User: What chemical problem does this site on a C3H1-type domain-containing protein from Gnathostomata pose for a nanobody?
Target: MGYHCWLCGKNSNSEKQWAKHITSEKHKDKVFNSEDDQSCWQHRFPMGEFRLCERQRKNGCPDGDKCRFAHSQSELEEWVERKELMNLKLAKARKDMLISPDDDDFGKYSFLMKDLN
Starting nanobody: QVQLVESGGGSVQAGGSLRLSCAASGVTVRIFREGWFRQAPGKQREFVAAIFISLGITYYADSVKGRFTITRDNAKNTMYLQMDSLKPEDTAVYYCNARTISVYEPSQDYWGQGTQVTVSS

Predicted starting complex, target first:
């Protein structure tokens, strides 16, 4: 009897080995960066709310790449669509037990985990 | 207000095909994701397929992958679900769904009234 991670193509031969796999950084990166999402967003990664920045619309945003808001309609659409696609993939990963219930270290991906509950 | 109207449901023998349509009207804001869900009697509504409009990406539930294909005609604001190799367990009411994005309002979820698909042995 074994465990298979369809995301990473890895077999584990024990519950202990499996638990180590699904909490590893390599596995977590695969959960959040499947080939459909790729690690390179065309625009900067969202760091806050999914709304347009009023300052960028007017005369340019002084916060630049650190701004919490999207700096174009195209950027906002990418953020929203990729988040929704990730939520579907994360729901499947939870159903398949590829996310450990005891693990709460998701770094920059933490905002996606709050939408799964 | 966005209104979604499904069509194309009906009865078919196992192994057959159907094509569902979902026409959107009253679209004054951008739809960014459309999808199909289904509900069999006595069961919870389950996800079937989604299409992400700007990304051009489709995503399918495992139970239908390889048999169903979601497409969209952007000029007509109409989404399609081609269902091939149908099985009795595909019998359900099928609902189309759209999620919108707006500059000034929260995103909204819209649902059609549903269309019955019946697959007999």
């Amino acid at each position: 009897m074994g465990y298979h991670c369809w995301l990473c193509g890895k077999n584990s031969n024990s519950e202990k080995q499996w638990a180590k796999h699904i909490t590893s950084e390599k596995h977590k990166d695969k959960v959040f960066n499947s080939e459909d999402d790729q690690s390179c967003w065309q625009h900067r990664f969202p760091m806050g709310e999914f709304r347009l920045c009023e300052r960028q619309r007017k005369n340019g945003c002084p916060d630049g790449d650190k701004c919490r808001f999207a700096h174009s309609q195209s950027e906002l659409e990418e953020w929203v669509e990729r988040k929704e696609l990730m939520n579907l993939k994360l729901a499947k990963a939870r159903k398949d037990m590829l996310i450990s219930p005891d693990d709460d270290d998701f770094g920059k991906y933490s905002f996606l985990m709050k939408d799964l509950n | 207000q966005v209104q979604l109207v499904e069509s194309g449901g009906g009865s078919v023998q196992a192994g057959g095909s159907l094509r569902l349509s979902c026409a959107a009207s009253g679209v004054t804001v951008r739809i960014f994701r459309e999808g199909w869900f289904r509900q069999a009697p006595g069961k919870q509504r389950e996800f079937v397929a989604a299409i992400f409009i700007s990304l051009g990406i489709t995503y399918y539930a495992d139970s239908v992958k390889g048999r169903f294909t979601i497409t969209r005609d952007n000029a007509k604001n109409t989404m399609y679900l081609q269902m091939d190799s149908l099985k009795p367990e595909d019998t359900a009411v099928y609902y189309c769904n759209a999620r919108t994005i707006s500059v000034y309002e929260p995103s909204q979820d819209y649902w059609g009234q549903g269309t019955q698909v019946t697959v007999s042995s």

Advisor: The site is a helical surface where glutamates and lysines lie among leucines, so a binder must cover greasy patches without stranding their charged neighbours. All structures and binding changes here are computed, not measured. Numbering is sequential along each chain, with no antibody scheme.

User: Does the L55F, I101L variant bind less well than the starting design?

Advisor: Yes, far less well, the prediction says. In the starting design, CDR2's Leu55 lies against target Glu81 and Arg82, its backbone hydrogen-bonding to Glu81, while CDR3's Ile101 covers target Leu76 and Val80. The variant has no reliable pose, so neither edit can be singled out.

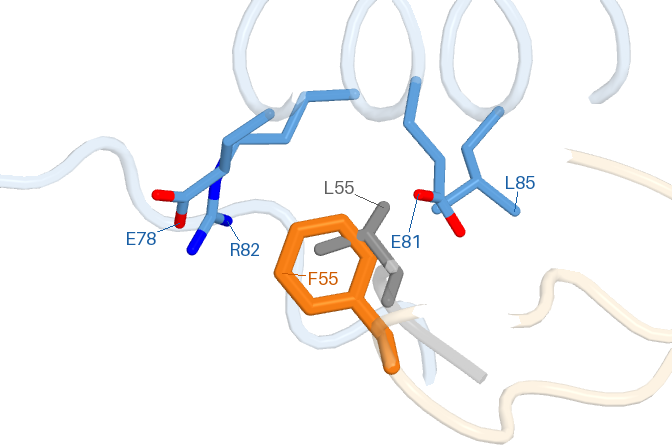
L55F near target Glu81 and Arg82, with the old side chain gray, the new one orange and target residues blue. The close-ups each come from a single predicted structure, whose polar contacts are dashed; the text counts only contacts that most of the models share.

User: What would you expect from I101L with P106R?

Advisor: Stronger binding, probably, making this the current lead. Leu101 only grazes target Val80, and CDR3 position 106 has no lasting contact as proline or arginine. Framework Asp62 settles against target Lys92, while binder Val103 leaves target Leu52. These contacts do not readily explain the gain.

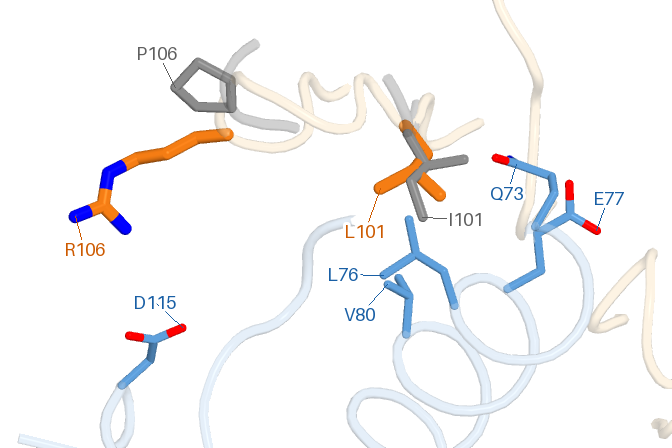
I101L and P106R with target Leu76, Val80 and Asp115.

User: Relative to the current lead, is R33Y with L55Y tighter or looser?

Advisor: Much looser, as modelled, with no dependable pose. CDR1's Arg33 forms a salt bridge with target Glu84 in the lead, and tyrosine cannot supply that charge. This may be the cost, though Leu55 is replaced too.

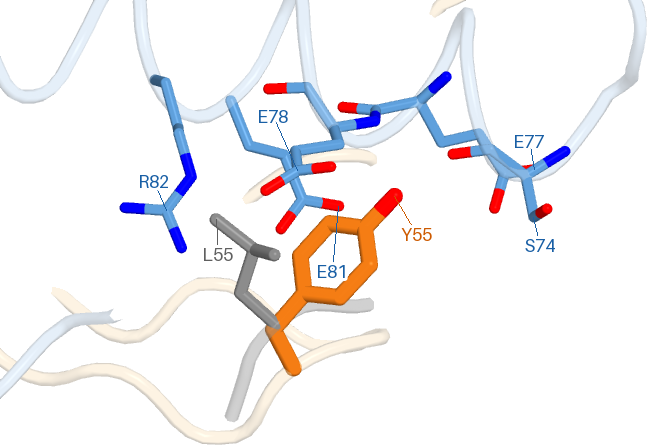
L55Y, laid onto the earlier pose, near target Glu78, Glu81 and Arg82.

User: Does L55E with L101I bind less well?

Advisor: Yes, predicted binding falls sharply, and no pose is trustworthy. Glu55 would bring negative charge beside target Glu81, where leucine was neutral. Repulsion is plausible, but the reversal at binder position 101 may contribute.

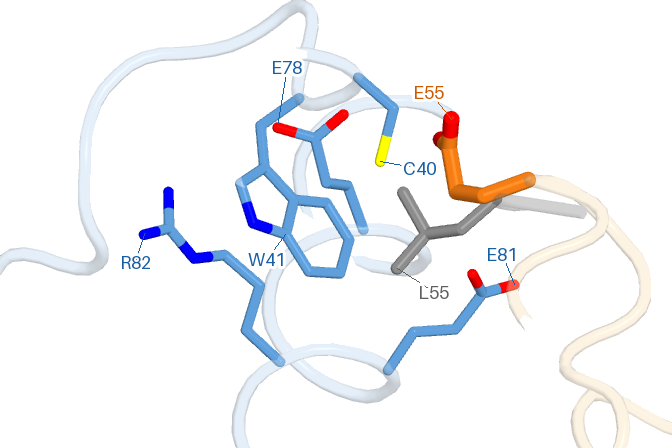
L55E near target Glu78, Glu81 and Arg82.

User: What should R99K with V103Y do?

Advisor: Expect roughly unchanged binding, so the lead stays. In CDR3, Lys99 preserves the salt bridge that Arg99 makes with target Glu84, suggesting either positive side chain serves. Tyr103 touches and hydrogen-bonds to target Arg57, where valine had no steady partner, without net benefit.

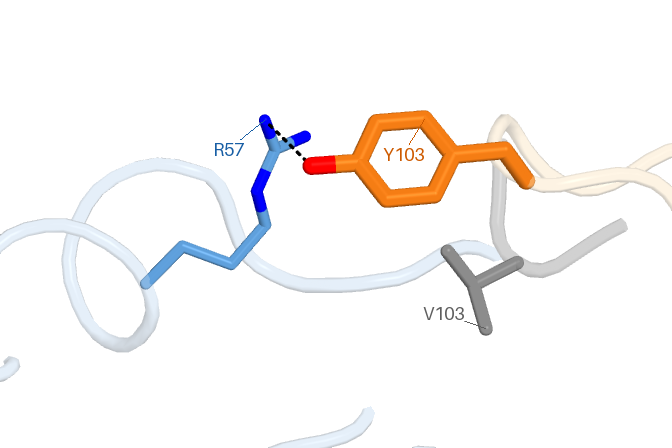
V103Y beside target Arg57, with the old binder laid onto the new pose.

User: Is I57E with R99Y tighter or looser?

Advisor: Far looser in the prediction, which finds no convincing pose. CDR2's Ile57 rests on target Ser39 and Leu85 in the lead. The edits put a charge by that leucine and remove Arg99's pairing with target Glu84; either could hurt.

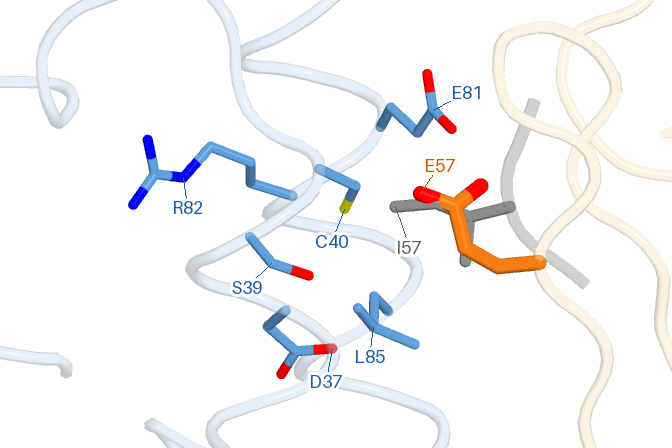
I57E near target Asp37, Ser39 and Leu85.

User: Does Y59T with V103T weaken binding?

Advisor: Yes, it is predicted to. CDR2's Tyr59 spans target Leu85, Leu88 and Lys89, whereas the shorter threonine just brushes Leu88. Binder Ile57 gains target Asp37, but Asp62 stops resting on target Lys92. Position 103 makes no steady contact either way, so the lost ring is the likelier cause.

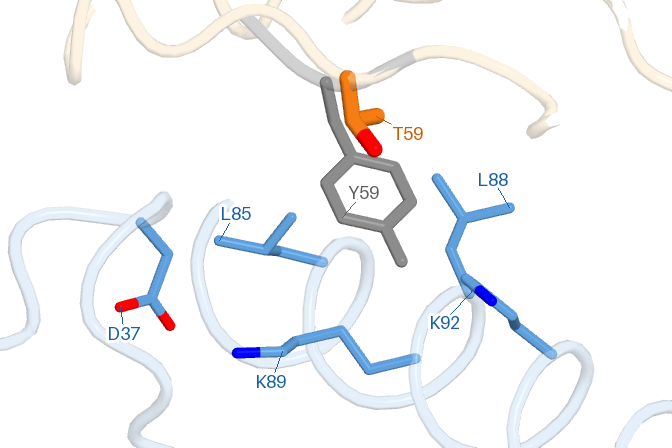
Y59T beside target Leu85, Leu88 and Lys89.

User: What would you expect from F52S with R106Q?

Advisor: Much weaker binding, likely, and no credible pose emerges. CDR2's Phe52 covers target Glu81, Glu84, Leu85 and Leu88, a patch too broad for serine. Arg106 has no regular partner, although an indirect role remains possible.

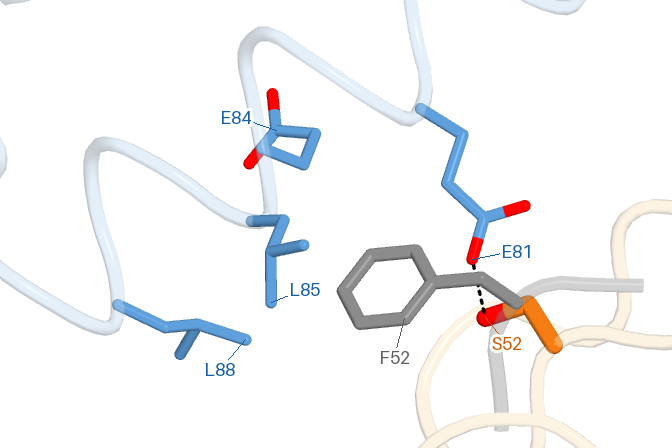
F52S facing target Glu81, Glu84, Leu85 and Leu88.

User: Is I53F with Y59N tighter or looser?

Advisor: Far looser, by prediction. CDR2 position 53 skims target Glu81 with either side chain. Asn59 hardly reaches target Leu85 and Leu88, and Asp62 again loses its packing against target Lys92. As with threonine, a small polar residue seems a poor substitute for the ring.

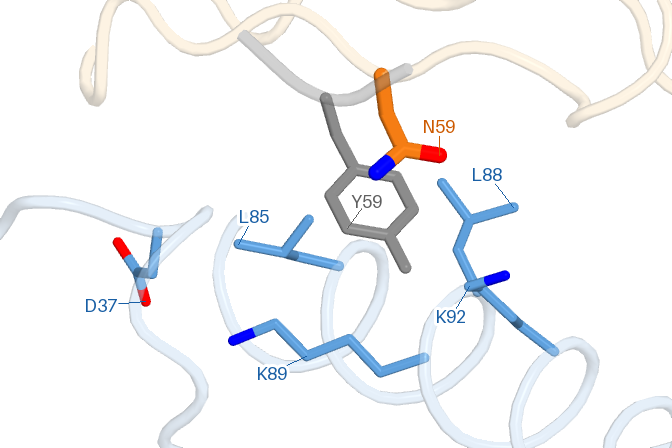
Y59N beside target Leu85, Leu88 and Lys89.

User: Does L55Y with E105G bind less well?

Advisor: No, it is predicted to bind better and becomes the current lead. Tyr55 trades leucine's contacts for target Trp41, Gln42 and Glu78, hydrogen-bonding to the last. CDR3's Gly105 lightly meets target Phe50 and Leu116, where glutamate had no steady contact.

Binder Arg30 gains a salt bridge to target Glu81, Ile57 shifts from target Leu85 toward Asp37 and Cys40, and Ser54 loses its hydrogen bond to target Glu77. Tyr55 fared badly alongside R33Y, so its context apparently matters, and neither edit earns sole credit.

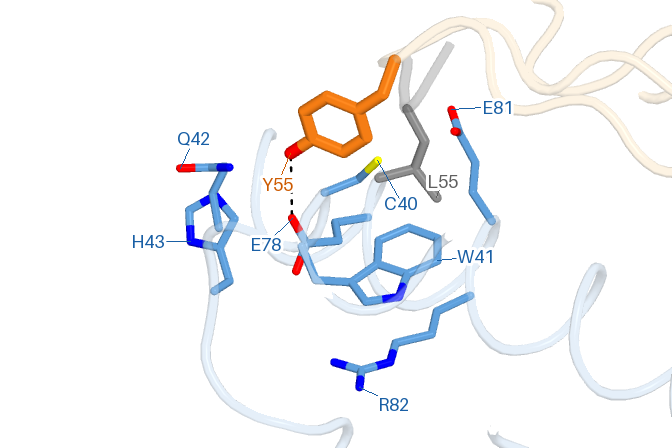
L55Y among target Trp41, Gln42 and Glu78.

User: What should Y55L with L101I do?

Advisor: Expect much weaker binding. Leu55 returns to target Glu81 and Arg82, losing Trp41 and the Glu78 hydrogen bond, while Ile101 regains target Leu76. Other early contacts reappear, but Arg30 loses target Glu81, and Ile57 leaves target Cys40 and Trp41. Gly105 remains, so it is evidently insufficient without the reverted pair.

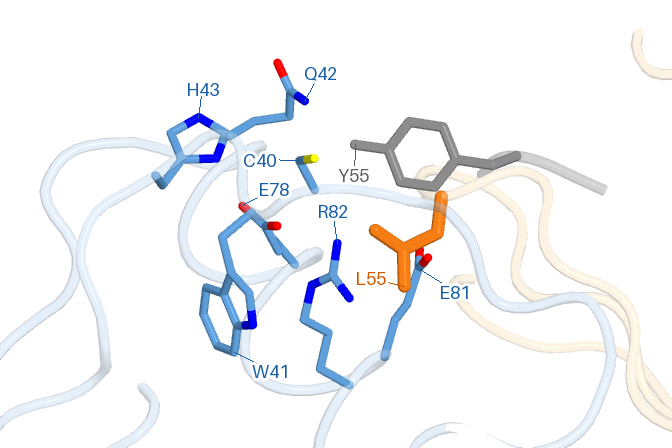
Y55L among target Trp41, Glu78, Glu81 and Arg82.

User: Is I57W with Y59W tighter or looser?

Advisor: Much looser, as computed, without a reliable pose. In the lead, Ile57 fits against target Asp37, Cys40 and Trp41, and Tyr59 reaches target Glu35 as well as the helix. Two tryptophans may be too bulky here.

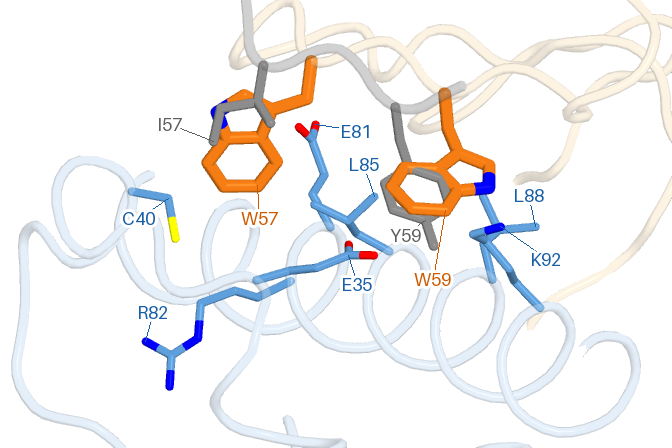
I57W and Y59W near target Glu35, Cys40, Leu85 and Leu88.

User: Does F52V with Y55D bind less well?

Advisor: Yes, far less well in the prediction, and its placement is uncertain. Valine offers target Leu85 and Leu88 less surface than Phe52, while aspartate would put negative charge where Tyr55 hydrogen-bonds to target Glu78. Both are plausible liabilities.

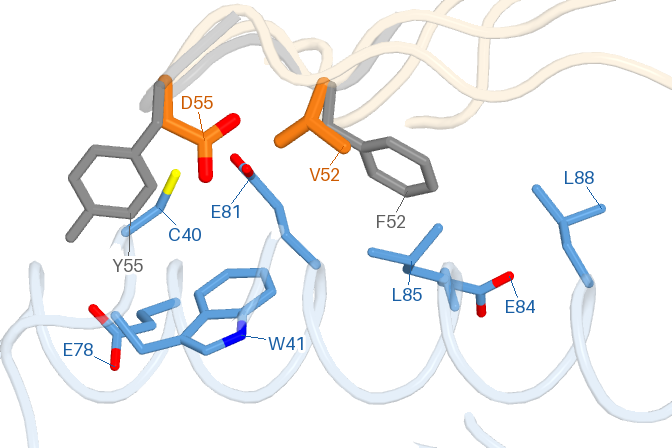
F52V and Y55D, laid onto the earlier pose, near target Trp41, Glu78, Leu85 and Leu88.

User: What would you expect from Y55H with G105N?

Advisor: Much weaker binding, probably. His55 keeps target Trp41, loses Gln42 and hydrogen-bonds to both Glu78 and Glu81, while Asn105 rests on target Phe50. However, binder Arg30 and Phe32 lose target Glu81, and Ile57 loses target Asp37. The added hydrogen bond seemingly cannot offset these disturbances.

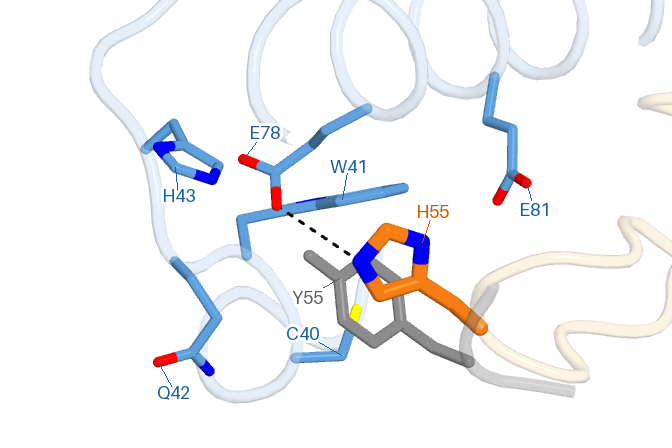
Y55H beside target Trp41, Glu78 and Glu81.

User: Is I57H with S107F tighter or looser?

Advisor: Predicted to be far looser. His57 keeps target Cys40 and Trp41 but swaps Asp37 for a hydrogen bond to Glu81. CDR3's Phe107 meets target Val80, Lys83 and Leu116, forfeiting serine's backbone hydrogen bond to Leu116 and its bond to Asn117. Binder Arg30 and Phe32 again lose target Glu81, and Phe32 also loses Glu84, suggesting that the new contacts displace useful ones.

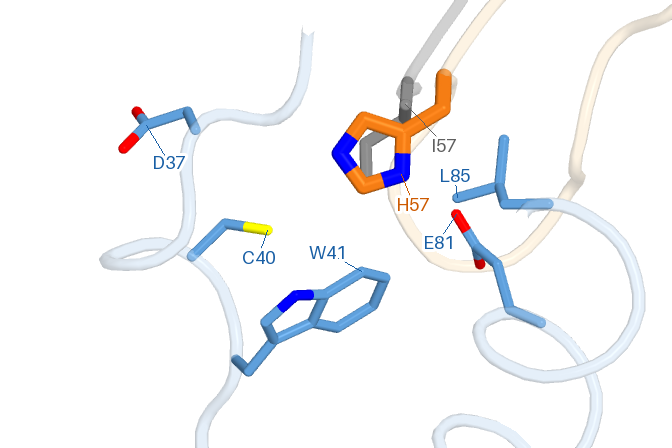
I57H near target Cys40, Trp41 and Glu81.

User: Does V103I with Y104F bind less well?

Advisor: No, about as well, as modelled, and the lead is unchanged. Neither original CDR3 residue holds the target steadily, and of the replacements only Phe104 grazes it, at Arg51. Tyr59 loses target Glu35. These conservative edits seem peripheral.

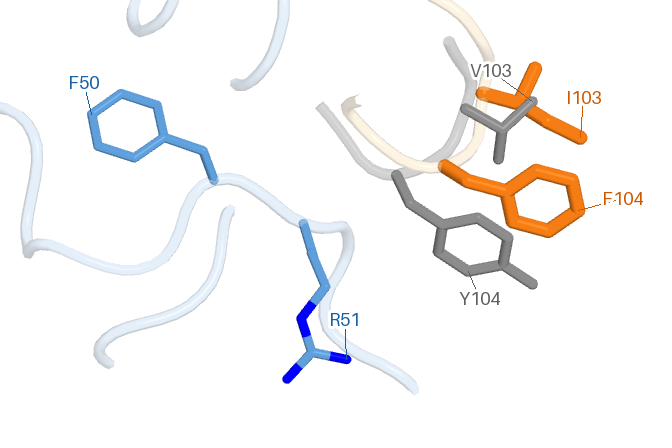
V103I and Y104F with target Phe50 and Arg51.

User: What should F52L with G105P do?

Advisor: Expect far weaker binding, with no dependable pose. Leucine is hydrophobic but lacks Phe52's flat face against the target helix, and proline would constrain the loop where Gly105 approaches target Phe50 and Leu116. Their effects cannot be separated.

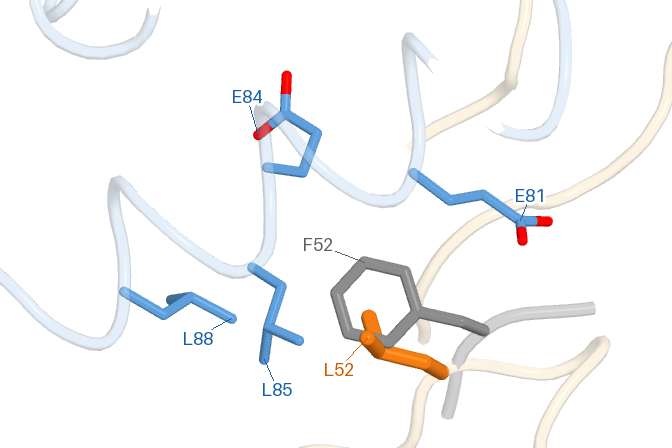
F52L facing target Glu81, Glu84, Leu85 and Leu88.

User: Which design comes out best overall?

Advisor: The one carrying L55Y, I101L, E105G and P106R. It has a confidently modelled interface and is predicted to bind far better than the start.
Final nanobody: QVQLVESGGGSVQAGGSLRLSCAASGVTVRIFREGWFRQAPGKQREFVAAIFISYGITYYADSVKGRFTITRDNAKNTMYLQMDSLKPEDTAVYYCNARTLSVYGRSQDYWGQGTQVTVSS

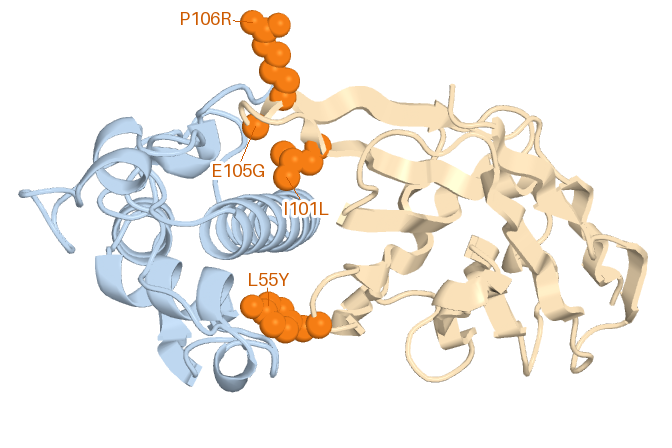
The whole final complex, with the target pale blue, the binder pale orange and side chains differing from the start as orange spheres.

User: So what does this target want from a binder?

Advisor: The predictions favor aromatic cover for its helix: binder Phe32 over target Val80, and Phe47, Phe52 and Tyr59 around target Leu85 and Leu88. They favor Tyr55 reaching target Trp41 and Glu78, with the aliphatic Ile57 alongside.

Complementary charges surround this core. Binder Arg30 pairs with target Glu77 and Glu81, arginine or lysine at 99 with target Glu84, Asp62 with target Lys92, and Lys65 with target Glu35. Binder Ser54 hydrogen-bonds to target Glu81, and Ser107 to target Leu116 and Asn117. The favored CDR3 also has Leu101, Gly105 and Arg106, while positions 103 and 104 tolerate some change.

The predictions argue against shrinking binder positions 52 or 59, placing acids at 55 or 57, putting tryptophans at both 57 and 59, and removing positive charge at 33 or 99. Because every edit comes in a pair, these preferences remain inferences.